Shaping a minibinder against chorismate mutase

An arginine projects from a helix of Permianibacter aggregans chorismate mutase, offering a binder both a positive charge and a long stalk to lean on. Our 88-residue minibinder starts out against this arginine and a largely nonpolar patch nearby. All structures and binding effects here are computed estimates, untested by experiment.

Target sequence: MNLDVLRQQIDQLDQQIIVLLAERLAIVKAIADCKARVEDIQAYERLLPMLAARKVMAEAHQLDGDFVARLFEQIAQHAMTLQRERMAAGGKQPQPSEKPTVYSCSGCSSAAQLANDVAVSLDREGMATMSCIAGVGGDVKSLVRKATAGKPILAIDGCALACVRKSLQRHGVKPDAHVVLSELGVGKRQHQSYTSEESLRVRAQLIPVVQQLASTHGT

Starting binder: GETYELSEETKKLLSEVVKKSNKYIKKQIIKGKMNKEDNAIMDMLIYLMGIRYMSENGLPMTKKQVEKALEVLEELAKIIEENPEDFQ

The arginine is target R201, paired with binder D43. The binder's second helix also covers the target from P49 to M57, while its first helix reaches target Q205. Each variant mutates the best binder so far, called the parent sequence, and is compared with it.

Variant 1. Is N39->E + I46->M + Y47->F a stronger binder? Prediction: no, weaker. In the second helix, N39 hydrogen-bonds to target Q205 and rests on R201, whereas glutamate only grazes target G185. Methionine at 46 leaves target L200 and R201 for L48, while F47 stays on target V56. Binder I30, M34 and M42 also lose contacts, suggesting that this end of the interface loosens.

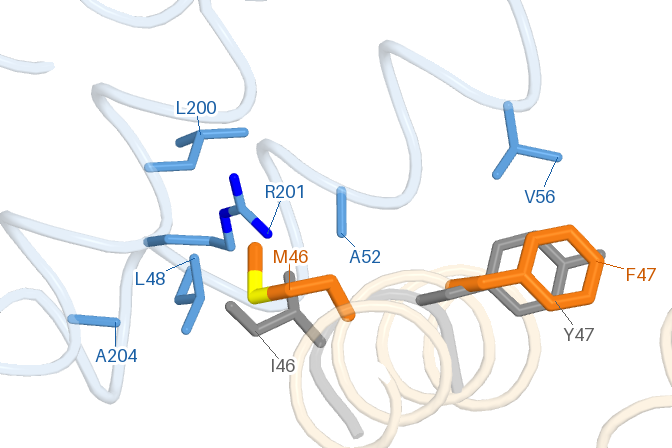
I46->M and Y47->F near target L48, V56, L200 and R201, with old side chains gray, new ones orange and target residues blue. Only one of the repeated predictions is pictured each time, with dashes for its possible hydrogen bonds; some don't hold up in repeat predictions, and the text doesn't count them.

Variant 2. Would you expect I46->V + M54->F to help the binder engage the target? Prediction: no, it should hinder engagement greatly. No reliable bound arrangement emerges. Valine may be too short to replace I46 against target L200 and R201, or a rigid ring may fit poorly where flexible M54 lies across target A53, V56 and M57.

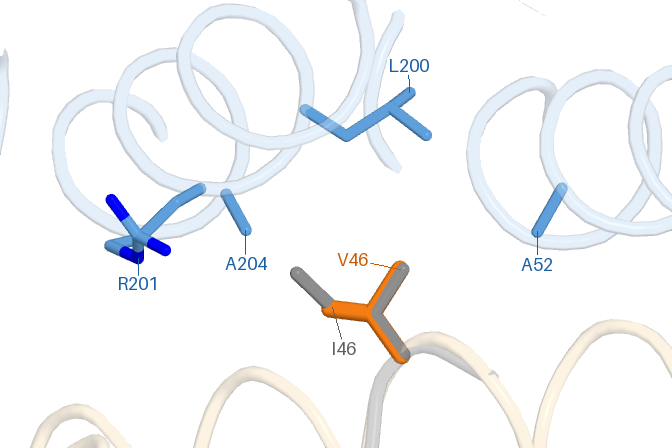
I46->V overlaid on the parent's pose, with target A52, L200, R201 and A204.

Variant 3. Is K33->R + N39->L favourable or unfavourable for binding? Prediction: favourable. Leucine gives up the hydrogen bond to target Q205 and settles against target L184, a nonpolar pairing that may more than repay the loss. Loop position 33 makes no lasting contact with either side chain, and neighbouring M34 leaves target Q205. Both mutations enter the parent sequence.

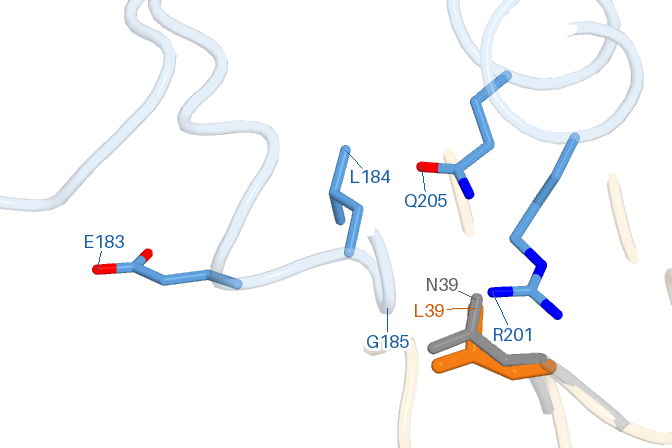
N39->L beside target E183, L184, G185, R201 and Q205.

Variant 4. Would D43->K + Y53->F lose grip on the target? Prediction: yes, its grip would loosen sharply. The model cannot place this binder with confidence. Lysine replaces the salt bridge partner of target R201 with a like charge, a plausible source of repulsion. Phenylalanine keeps the ring at 53 but lacks the hydroxyl that bonds to target R46.

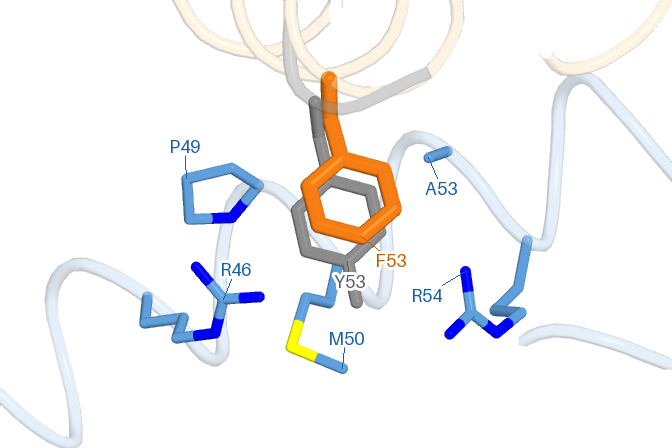
Y53->F among target R46, P49, M50, A53 and R54.

Variant 5. How would L39->T + M42->F fare against the parent sequence? Prediction: likely worse. Threonine trades target L184 for R201. F42 keeps methionine's contacts with target R201 and Q205 and adds A204, and binder I46 also reaches R201. These additions apparently fail to make up for leucine's nonpolar contact, though the new ring could carry its own cost.

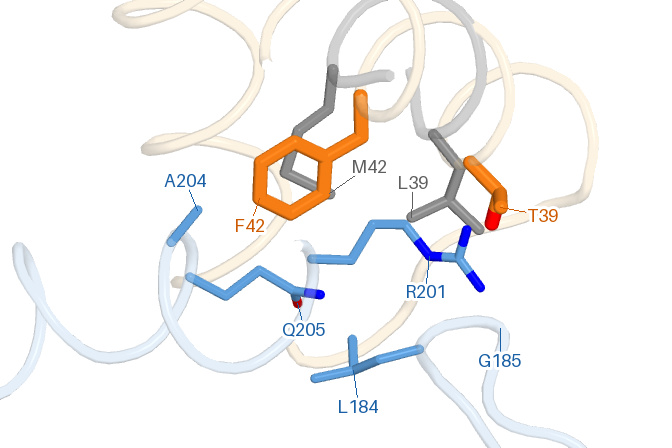
M42->F and L39->T with target L184, G185, R201, A204 and Q205.

Variant 6. What is the impact of Y47->F + G50->A + Y53->L on binding? Prediction: strongly negative, most likely. The complex becomes too uncertain to read new contacts. In the parent, Y47 meets target V56, G50 skims target P49, A52 and A53, and Y53 spreads over target P49, M50 and A53. An added methyl at 50 could crowd the helices, and leucine lacks the broad face of a ring.

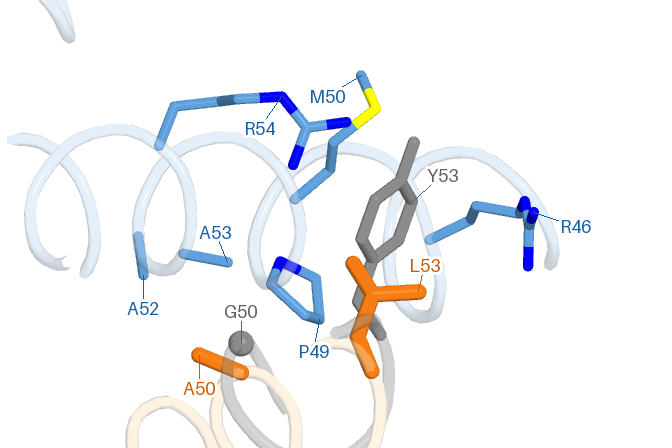
Y53->L and G50->A near target R46, P49, M50, A52 and A53.

Variant 7. Does G50->W + Y53->V make a stronger binder? Prediction: no, a far weaker one. There is no dependable pose. Tryptophan puts the largest side chain where glycine already brushes the target helix, so a clash is plausible. Valine, meanwhile, is probably too small to cover target P49, M50 and A53 as tyrosine does.

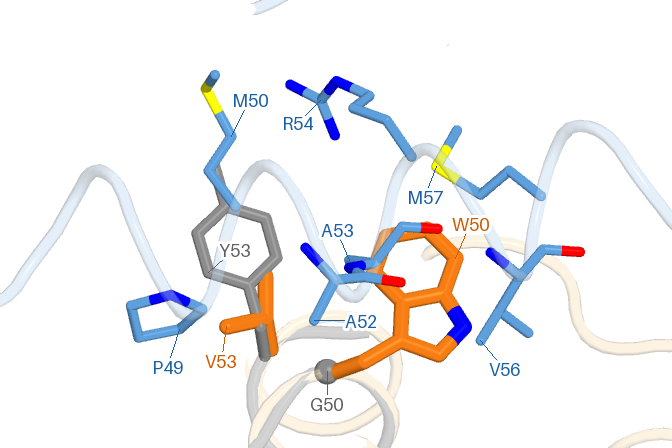
Y53->V and G50->W superimposed on the parent's pose, with target P49, M50, A52, A53 and V56.

Variant 8. Should L39->G + M54->K help engagement? Prediction: no, it should hinder it severely. The binder shifts position. G39 makes a backbone hydrogen bond to target R201 but has no side chain for L184. K54 keeps target V56 while losing A53 and M57, probably because a charge suits that greasy patch poorly. A new salt bridge from binder K26 to target E45 does not rescue the variant.

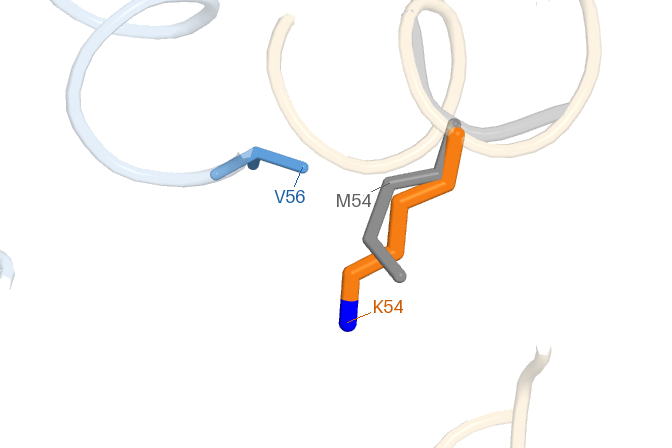
M54->K beside target V56, with the old binder overlaid on the new pose.

Variant 9. Is I29->S + Y47->F favourable or unfavourable? Prediction: neither; it looks neutral. In the first helix, S29 stays against target Q205 and adds a hydrogen bond through the backbone, while binder M42 loses Q205. F47 meets target V56 just as tyrosine does. Unless the effects cancel, neither the bulk at 29 nor the hydroxyl at 47 seems essential. The parent sequence stays.

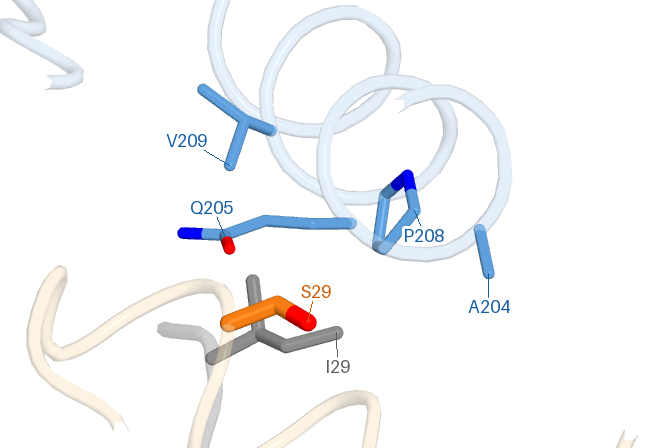
I29->S near target A204, Q205, P208 and V209.

Variant 10. Would M42->F + I46->Y + G50->A loosen the binder's grip? Prediction: yes, considerably. Y46 abandons target L200 and A204 for A52 and E197, and F42 keeps target R201 but loses Q205. A50 presses on target A52, A53 and V56, while binder I51 comes off V56. Enlarging three residues along one helix face may prop the surfaces apart.

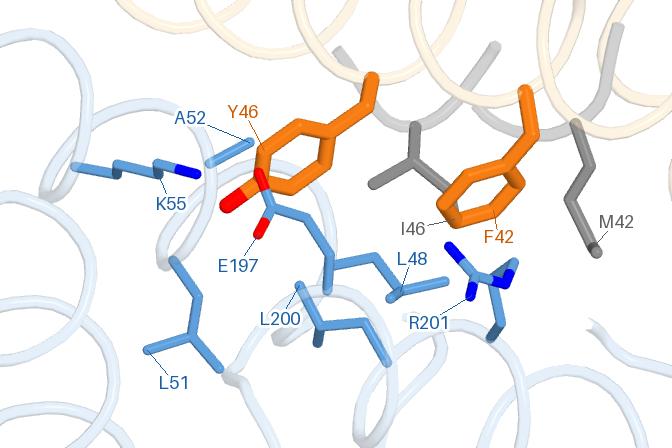
I46->Y and M42->F with target L48, A52, E197, L200 and R201.

Variant 11. How would N22->Q + Y53->F + Q65->I compare with the parent sequence? Prediction: likely better. F53 loses the hydrogen bond to target R46 but packs against it, keeping P49, M50 and A53. In the third helix, I65 exchanges a hydrogen bond to target V56's backbone for nonpolar contact with V56 and A60. Position 22 stays off the interface. All three carry forward, and the tolerance of F53 points to D43->K as the likelier problem in variant 4.

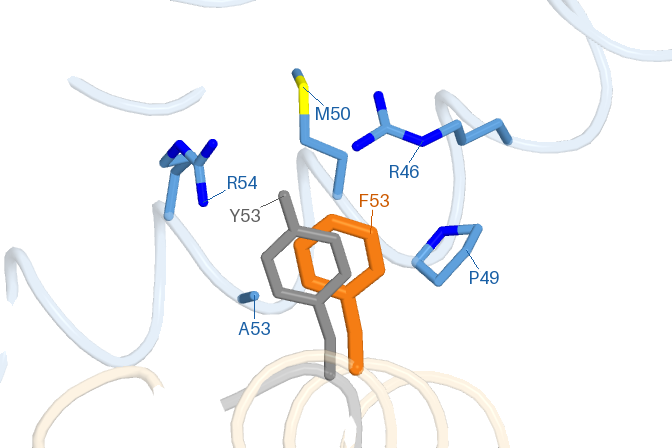
Y53->F against target R46, P49, M50, A53 and R54.

Variant 12. How would you describe the effect of L39->F + D43->H + F53->L? Prediction: most likely very negative. No convincing complex forms in the model. Histidine cannot supply the negative charge that pairs with target R201, leucine removes the ring over target P49 and M50, and phenylalanine may be too bulky beside target L184. Any of these could contribute.

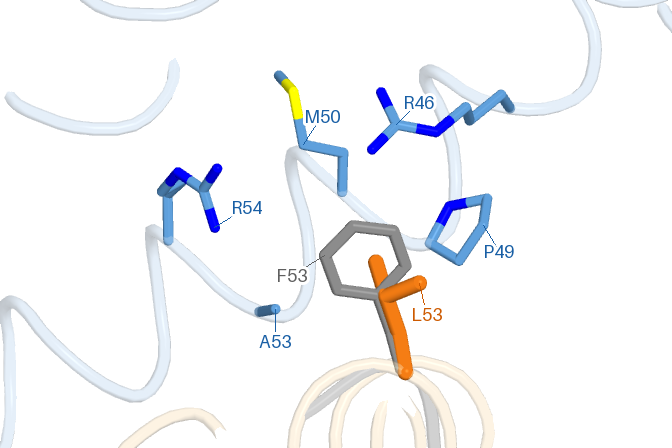
F53->L laid onto the parent's pose, with target R46, P49, M50, A53 and R54.

Variant 13. Is the I29->T + G50->A variant a stronger binder? Prediction: no, weaker. T29 hydrogen-bonds to target Q205 but lets go of P208, and binder M34 and M42 regain Q205. A50 bears on target A52 and A53, which glycine merely brushes. Contacts alone do not explain the decline, but every variant with a side chain at 50 has fared worse, hinting at crowding.

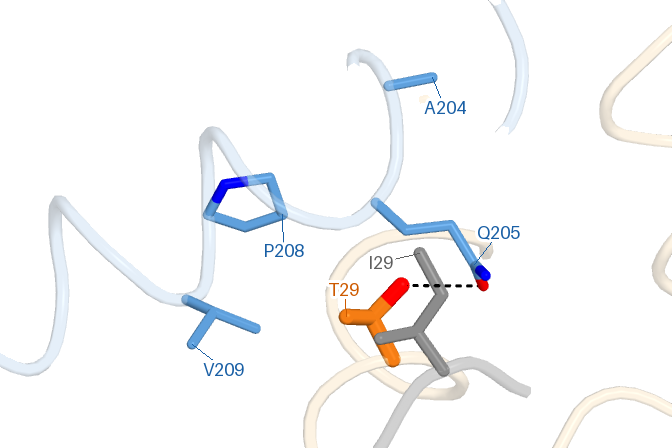
I29->T alongside target A204, Q205, P208 and V209.

Variant 14. Would you expect V18->I + I29->T to help engagement? Prediction: yes, it should help. T29 rests on target Q205 without reaching P208, and position 18 in the first helix has no steady target contact before or after. Binder M34 gains Q205 and a backbone-to-backbone hydrogen bond with target E183, while L39 moves from target L184 to G185. Better seating of the binder's loop may explain the gain. Both mutations are kept, and G50->A now looks the likelier liability in variant 13.

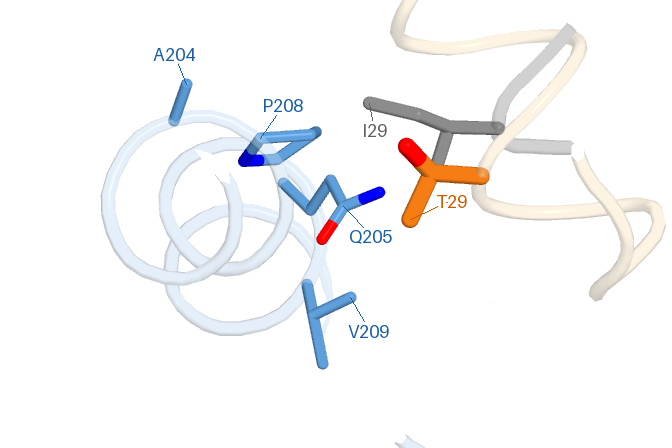
I29->T with target A204, Q205, P208 and V209.

Variant 15. Is R33->K + I65->W favourable or unfavourable for binding? Prediction: highly unfavourable. By now the parent's R33 forms a salt bridge with target E183. Lysine keeps the charge but only grazes E183 and L184, perhaps for lack of arginine's reach. W65 holds target V56 but loses A60, suggesting that compact isoleucine fits better.

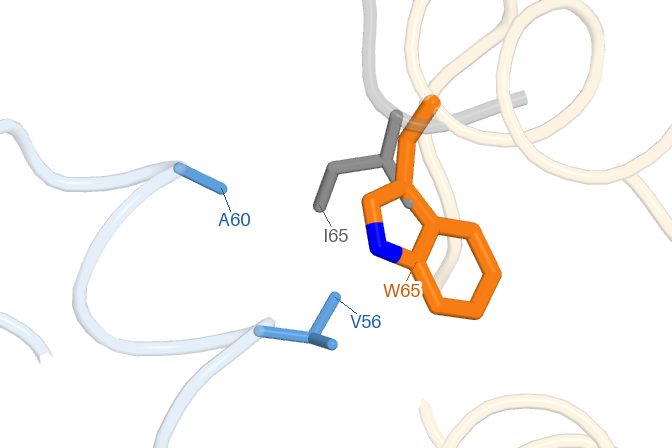
I65->W next to target V56 and A60.

Variant 16. Would Y47->F + F53->W lose grip on the target? Prediction: yes, its grip would slacken greatly. F47 still meets target V56. W53 covers target P49, M50 and A53 but loses R46, and binder L39 comes away from target R201. Since Y47->F appears tolerated in variant 9, the oversized ring at 53 is the likelier cause.

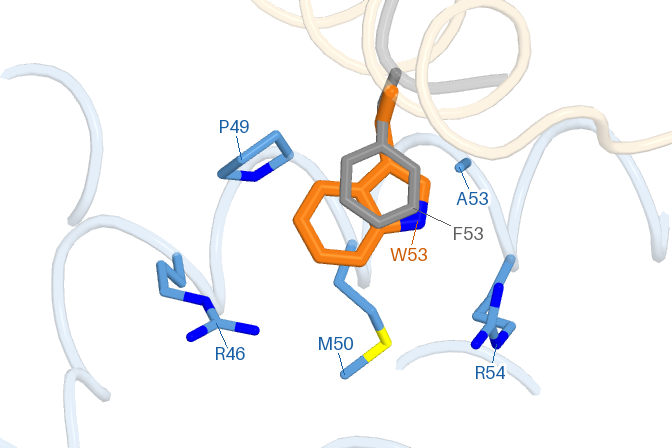
F53->W among target R46, P49, M50, A53 and R54.

The best design is variant 14, predicted to bind far better than the start, with a confidently modelled interface. It carries V18->I + N22->Q + I29->T + K33->R + N39->L + Y53->F + Q65->I.

Final binder: GETYELSEETKKLLSEVIKKSQKYIKKQTIKGRMNKEDLAIMDMLIYLMGIRFMSENGLPMTKKIVEKALEVLEELAKIIEENPEDFQ

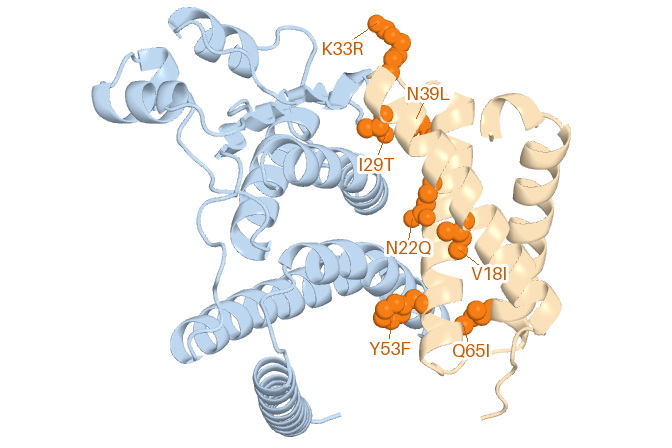
The whole final complex, with the target pale blue, the binder pale orange and side chains changed from the start as orange spheres.

So what does this target want? Mutations always came in groups, so individual preferences are inferences. Around target R201, the predictions favour binder D43 for the salt bridge, flanked by medium-sized nonpolar L39, M42 and I46. Beside these, binder T29 and M34 rest on target Q205, and R33 pairs with target E183.

Along the target helix from R46 to A60, the predictions favour a close, nonpolar fit: glycine at binder position 50, a single aromatic ring at 53, methionine at 54 and isoleucine at 65, with either tyrosine or phenylalanine apparently tolerated at 47. They argue against losing the negative charge at 43, adding a side chain at 50, putting a charge at 54, or swapping the ring at 53 for a smaller aliphatic group. Extra bulk at 42, 46, 53 or 65 also appears only in variants predicted to bind worse.